Scientist: The target is a heavy-metal-associated domain-containing protein from Thermithiobacillus, possibly just one domain of it: MYAKLQIIGMKDEQAAQTAEQALRQVHGVEHAQVNFQEGTAEVEMAPHLSTQLLMRALGEAGFGAQPLAD

The starting binder is a nanobody: QVQLQESGGGLVQAGGSLRLSCTYSGQTDDIILLGWFRQAPGKERETVATIGSSSGVTQYADAVKGRFTISRDNAKDTVYLEMNSLKPEDTAVYYCASFIYEGGRLIPSNWGQGTQVTVSS

Backbone model:
């Protein structure tokens, strides 16, 4: 299953690495890649995982997040 | 609504230590992030440290890295800030805050009343 998110509050590439690691630590995430210049994340995940869990993980690392249309 | 109460402030000599406590209660289910912030006279409020409500992931301002530690006791609904190697520049009112998501943004759901920390040279 695939999800794309907008990430709010990534000030630099170090913040993008923090956001990427926060997503990769979510149980059921198989792959996560953050694009600093677009301010987006692309996530491959287990079928039962919701985008709300991804948003929570980003929020707990200090970022805003919104789902993007498929 | 979340209620937050800070304690543990005081006067301390440079090089000393303090531990701040923040007890939170009320509608805590929606809290995403908890944190400590400070405001010195004539300055804007700034982030000191944050902790994820479920994950326990921490973030620190550069000025306090290696000296301050944020932690949480889930059983007591309490967040702590251990402050070591205090400097006069750390003098400020320290606030505890809780944050929730609204519209994809982290916004404060509430602030504590603040506790004064004064570091003398």
């Amino acid at each position: 299953m695939y999800a794309k998110l907008q990430i709010i509050g990534m000030k630099d590439e170090q913040a993008a690495q923090t956001a990427e690691q926060a997503l990769r630590q979510v149980h059921g995430v198989e792959h996560a890649q953050v694009n600093f210049q677009e301010g987006t994340a692309e996530v491959e995940m287990a079928p039962h995982l919701s985008t709300q869990l991804l948003m929570r993980a980003l929020g707990e690392a200090g970022f805003g997040a919104q789902p993007l249309a498929d | 609504q979340v209620q937050l109460q800070e304690s543990g402030g005081g006067l301390v000599q440079a090089g000393g230590s303090l531990r701040l406590s923040c007890t939170y209660s009320g509608q805590t289910d929606d809290i995403i992030l908890l944190g400590w912030f400070r405001q010195a006279p004539g300055k804007e409020r700034e982030t000191v440290a944050t902790i994820g409500s479920s994950s326990g992931v921490t973030q620190y301002a550069d000025a306090v890295k290696g000296r301050f530690t944020i932690s949480r006791d889930n059983a007591k609904d309490t967040v702590y800030l251990e402050m070591n190697s205090l400097k006069p520049e750390d003098t400020a009112v320290y606030y505890c805050a809780s944050f929730i998501y609204e519209g994809g943004r982290l916004i404060p759901s509430n602030w504590g009343q603040g506790t004064q920390v004064t570091v003398s040279s």

Where do they meet?

Colleague: Every structure and binding outcome here comes from computation, with nothing measured. Numbering is sequential along each chain, without an antibody scheme. The site includes the target's helical M55, R56, G59 and E60, loop residues G62 and F63, and strand residues I8, G64, A65 and Q66. The binder's CDR1 rests on the helix, its CDR2 serines hydrogen-bond to target R56 and E60, and CDR3 reaches from helix to strands.

Scientist: The starting design is our running best. Does the binder mutation I32Y outperform it?

Colleague: No, it is predicted to do far worse. In CDR1, I32 lies against target R56, G59 and E60, whereas the tyrosine variant cannot be placed reliably. The ring may be too bulky so close to the helix.

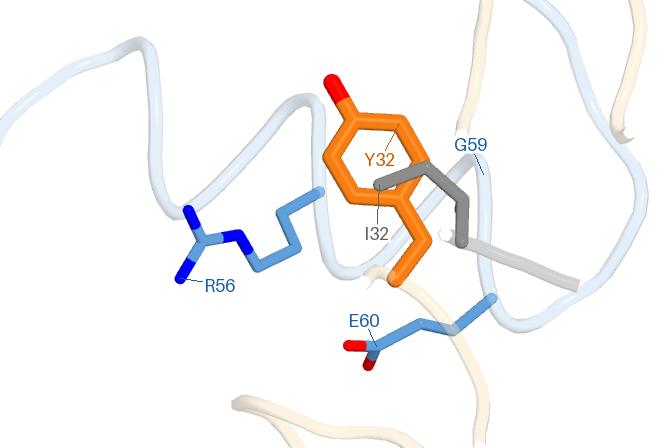
I32Y beside target R56, G59 and E60, with the old side chain gray, the new one orange and target residues blue. These views use one predicted model apiece and draw its polar contacts as dashes; a bond that most other predictions lack is treated as absent in the text.

Scientist: Imagine changing only its neighbor, with L33R. How would affinity compare?

Colleague: Predicted affinity is higher, making this the running best. Leucine touches target E60; arginine hydrogen-bonds to the E60 backbone and lies across target G59 and G62. Binder S53 also gains bonds to E60, while target R56 gains one from the binder's D29 backbone and loses one from S54. Arginine's length and donor groups probably suit the exposed backbone at the helix end.

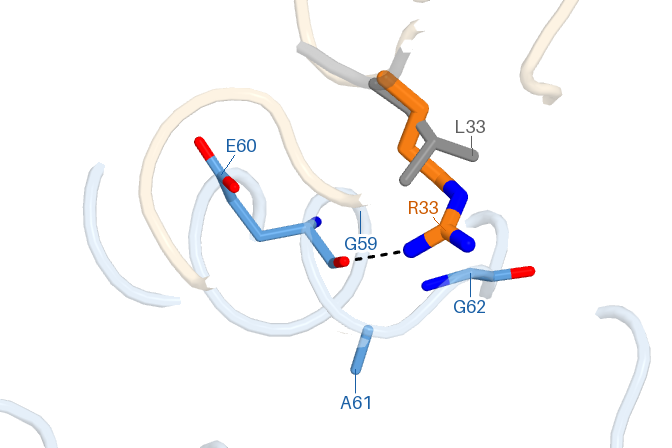
L33R with target G59, E60, A61 and G62.

Scientist: After I32V, does the binder hold on more or less avidly?

Colleague: Less avidly, the prediction suggests. Isoleucine contacts target R56 and G59, and with valine no dependable arrangement emerges. Being one carbon smaller may leave it short of the helix.

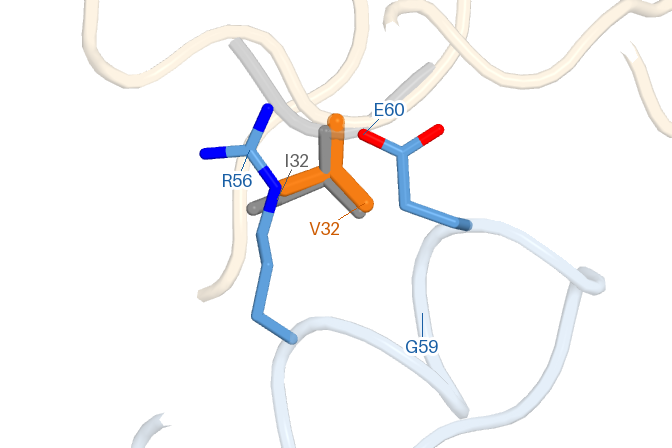
I32V with target R56, G59 and E60.

Scientist: Is it fair to say Y101F, in CDR3, beats the running best?

Colleague: No, predicted performance is on par, so tyrosine stays. Phenylalanine keeps the packing against target M55, G59 and G64 but loses the hydrogen bonds to the backbone of M55, G59 and F63. Those bonds may only just repay the cost of taking the hydroxyl out of water.

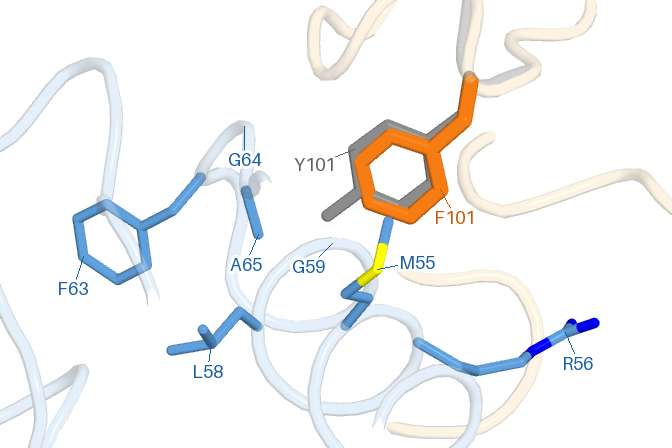
Y101F amid target residues including M55, G59, F63 and G64.

Scientist: Suppose the binder carries I32V+S55T. What happens to affinity?

Colleague: It is predicted to fall sharply. In the running best, I32 meets target R56 and G59, and binder S55 hydrogen-bonds to target E60; the variant has no trustworthy placement. It fares worse than I32V alone, so threonine may add strain to an already weakened interface.

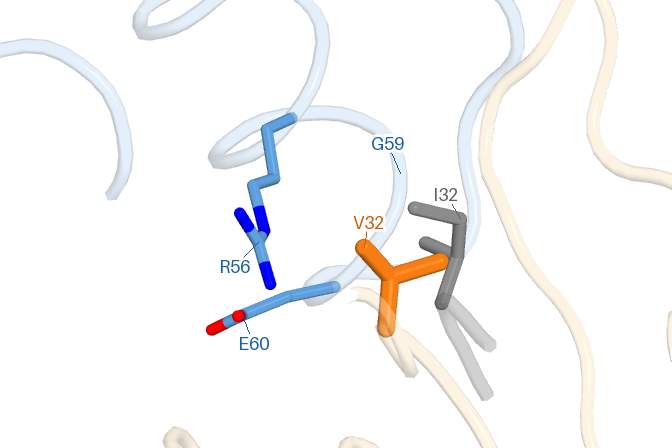
The I32V mutation of I32V+S55T, with target R56, G59 and E60.

Scientist: Does I32N make binding stronger or weaker?

Colleague: Much weaker, by prediction. Isoleucine's contact with target R56 and G59 gives way to an uncertain complex. Asparagine is similar in size but polar. Together with tyrosine and valine, it suggests that both shape and hydrophobicity matter here.

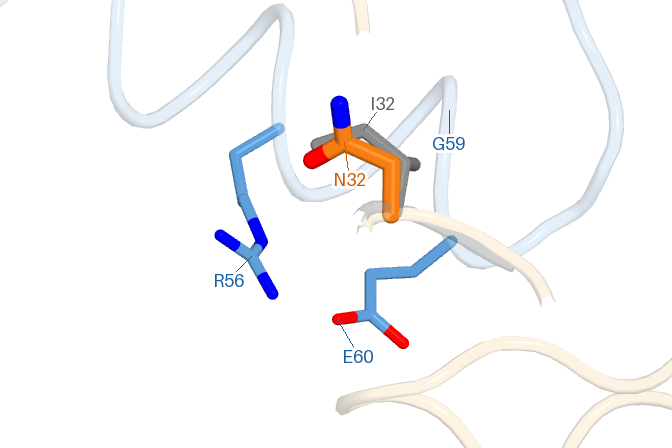
I32N laid onto the earlier design's pose, with target R56, G59 and E60.

Scientist: Does R33H+Y101M outperform the running best?

Colleague: No, it is predicted to underperform. Histidine keeps the bond to the target's E60 backbone and the G62 contact but leaves G59. Methionine only grazes the patch around target M55 where tyrosine packs and bonds. Hydrogen bonds appear to target Q14, E60 and A61, while those from binder D29, I31 and S53 to target R56 vanish. This variant cannot apportion blame between the mutations.

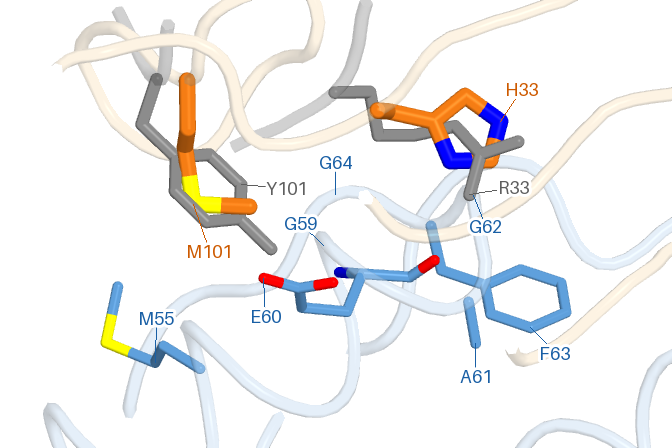
R33H+Y101M with target residues including M55, G59, E60 and G62.

Scientist: Picture Y101L as the only difference. How does affinity compare?

Colleague: Computed affinity rises, and Y101L joins L33R in the running best. Leucine gives up tyrosine's hydrogen bonds and settles against target M55 and R56. Binder L106 gains contact with target F63, although R33 leaves target G59, and binder D29 and I31 lose their backbone bonds to R56. A compact, branched hydrophobe may seat CDR3 better than a ring or flexible methionine.

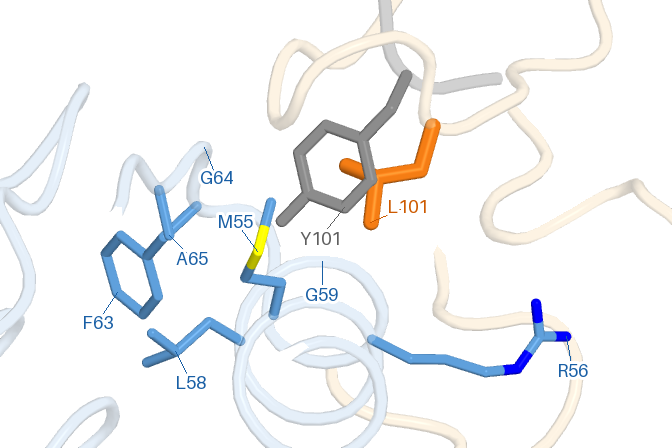
Y101L with target residues including M55, R56, G59 and F63.

Scientist: After S54T, is binding more or less avid?

Colleague: Apparently neither; predicted binding is unchanged, and serine stays. Both residues bond to target E60 through backbone and hydroxyl, so the extra methyl seems to matter little.

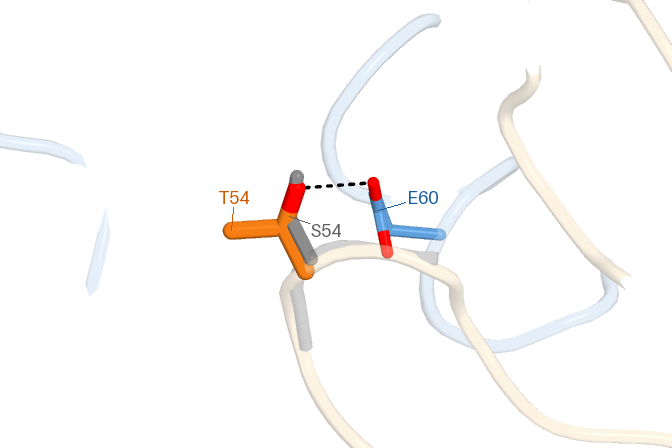
S54T beside target E60.

Scientist: Would you say L106T improves on the running best?

Colleague: No, it is predicted to fall far behind. In CDR3, L106 covers target G59, G62 and F63, and the threonine variant finds no convincing fit. Glycines leave a flat surface that a short, polar side chain probably covers poorly.

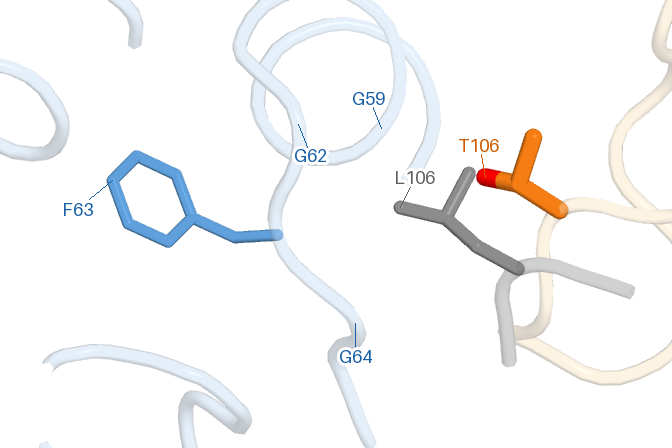
L106T with target G59, G62, F63 and G64.

Scientist: Imagine S55T by itself. Where would affinity land?

Colleague: At a comparable predicted level, so it is not adopted. Threonine still touches target E60 but loses serine's hydrogen bonds there, and binder L101 slips off target M55. The contacts don't explain why those losses cost so little.

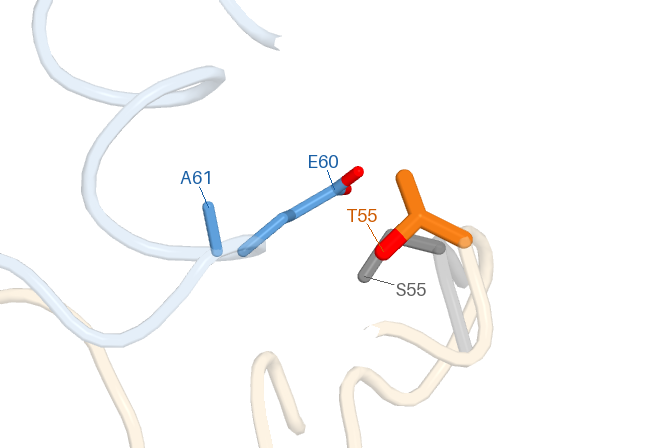
S55T with target E60 and A61.

Scientist: Does S54D tighten or loosen binding?

Colleague: Neither, as modelled, and serine remains. Aspartate keeps the backbone bond to target E60 and rests against it, but trades the side-chain bond for a nearby like charge. Since serine, threonine and aspartate perform alike, the backbone may be what counts here.

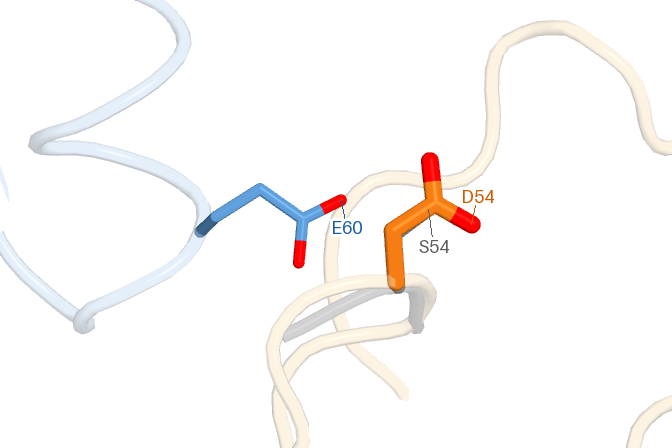
S54D beside target E60.

Scientist: Does G52R+G104N beat the running best?

Colleague: No, its predicted binding is far poorer. Binder G52 only brushes target E60, while G104 pairs backbone to backbone with target A65. With both replaced, the docking is uncertain. Either position might need glycine's small size or flexibility.

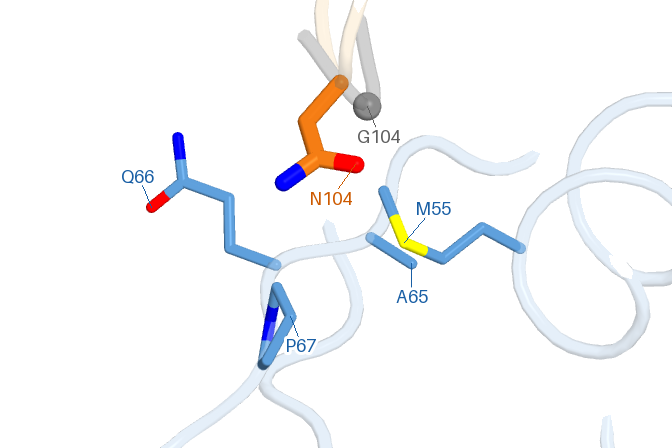
G104N, with its variant laid onto the earlier design's pose, near target M55, A65, Q66 and P67.

Scientist: Take a version differing only by L106Y. How is its affinity?

Colleague: Much lower, in the prediction. Leucine's fit over target G59, G62 and F63 is replaced by no reliable binding mode. Tyrosine may be too large where threonine is too small, and both add polarity.

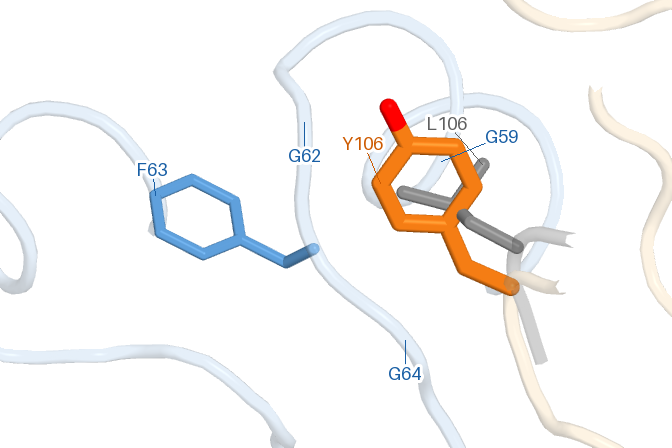
L106Y with target G59, G62, F63 and G64.

Scientist: With S53Y+G103M, does it bind more or less avidly?

Colleague: Predicted binding looks unchanged, so neither is kept. Tyrosine loses serine's side-chain bond to target E60 but preserves the backbone one. Binder G103 skims target M55, A65 and Q66, whereas methionine bonds to Q66 through its backbone. Both mutations may be harmless, or their effects may cancel.

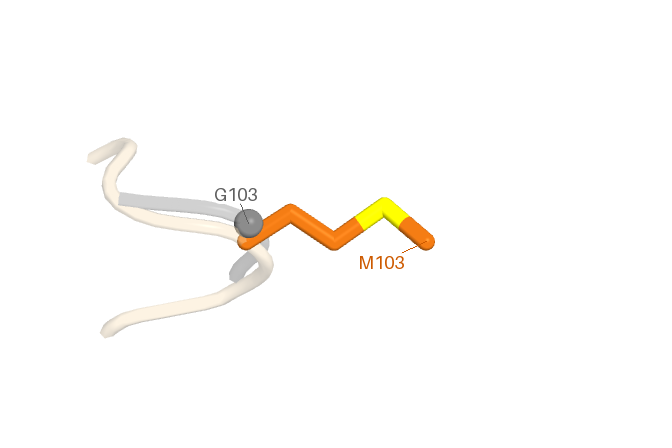
G103M, with no target residue close enough to be drawn.

Scientist: Is S53R+G104V a better performer than the running best?

Colleague: No, it is computed to be far worse. The running best bonds S53 to target E60 and G104 to target A65, but this variant's position is unresolved. Both variants replacing G104 fare badly, which casts suspicion there, though neither isolates it.

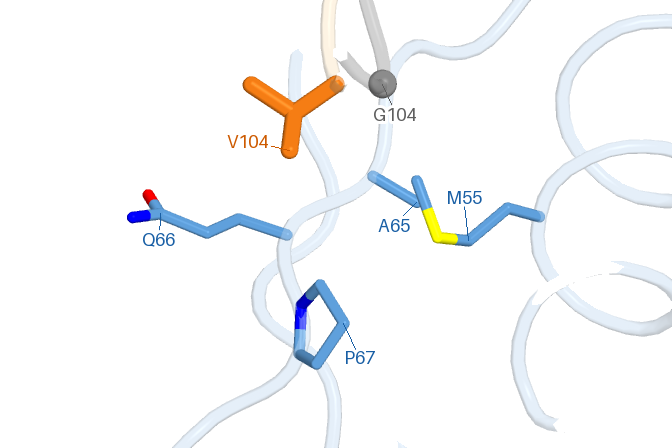
G104V with target M55, A65, Q66 and P67.

Scientist: Suppose R33H comes alone. How would affinity compare?

Colleague: Expected affinity is lower. Like arginine, histidine bonds to the target's E60 backbone and touches G62. Around it, binder G52 gains a backbone bond with E60 and binder Q59 meets target T18, but S55 loses its bond to the E60 backbone and L101 leaves target M55. The shorter side chain may shift the binder unfavorably.

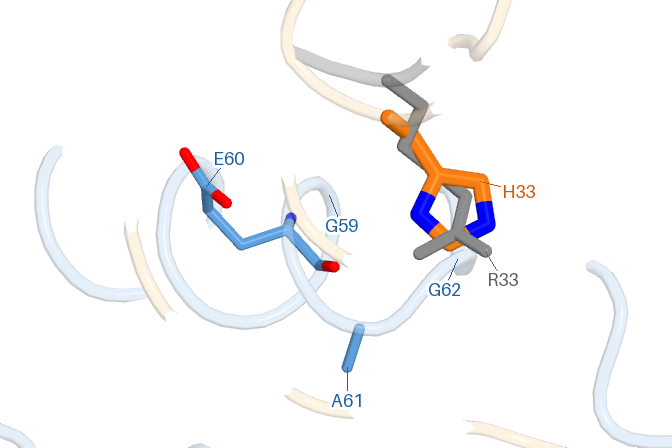
R33H with target G59, E60, A61 and G62.

Scientist: After V57I+F99I, is binding more or less avid?

Colleague: More avid, by prediction, and both enter the running best. In CDR2, isoleucine contacts target A61 just as valine does, while CDR3 position 99 has no lasting target contact before or after. Fuller packing or a better-shaped loop could help, but the contacts don't explain the gain, and neither mutation can take sole credit.

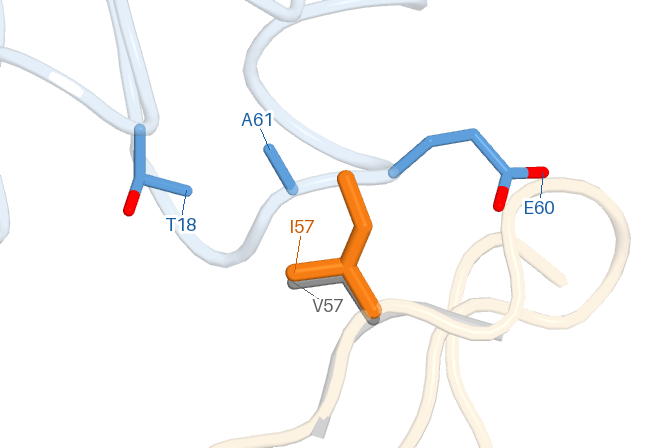
V57I with target T18, E60 and A61.

Scientist: Does L101E outperform that design?

Colleague: No, it is predicted to bind less well. Leucine sits against target M55, which glutamate hardly reaches. A charged group probably makes a poor partner for that nonpolar side chain.

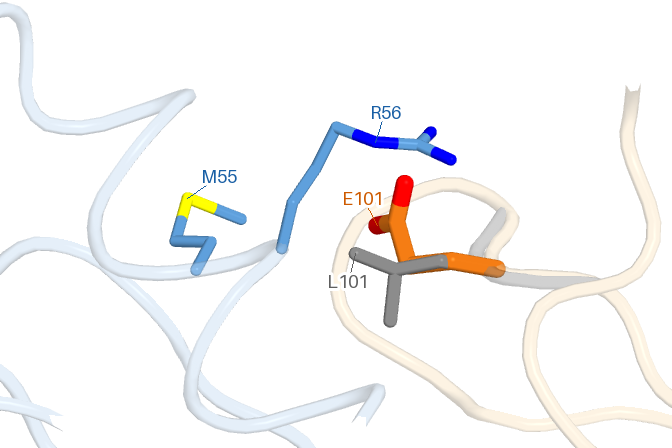
L101E with target M55 and R56.

Scientist: Which design is best overall?

Colleague: The one carrying L33R+V57I+F99I+Y101L. It is predicted to bind far better than the start, with moderate confidence in the modelled interface. Its sequence is: QVQLQESGGGLVQAGGSLRLSCTYSGQTDDIIRLGWFRQAPGKERETVATIGSSSGITQYADAVKGRFTISRDNAKDTVYLEMNSLKPEDTAVYYCASIILEGGRLIPSNWGQGTQVTVSS

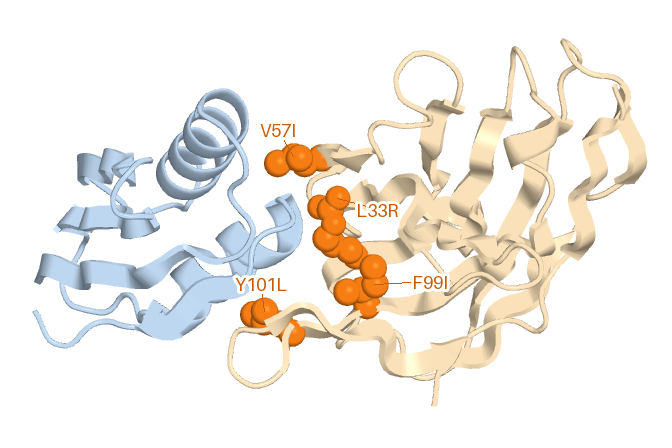
The final complex, with the target pale blue, the binder pale orange and side chains that differ from the start as orange spheres.

Scientist: So what does this target want from a binder?

Colleague: The predictions favor closely fitted aliphatic side chains over the target's helix and adjoining loop: binder I32 against target R56, G59 and E60, L101 against target M55, and L106 over target G59, G62 and F63. Binder I57, on target A61, is favored together with I99.

They also favor hydrogen bonds around target E60, with binder R33 reaching its backbone and CDR2 positions 53 to 55 gathered around it. Serine serves at those CDR2 positions, though they tolerate some substitution. Along the target's strand, the backbones of binder G103 and G104 engage Q66 and A65, and keeping G104 is the cautious choice.

They argue against making I32 or L106 smaller, bulkier or more polar, against histidine at binder position 33, and against glutamate at 101, where nonpolar fit seems to matter more than extra hydrogen bonds.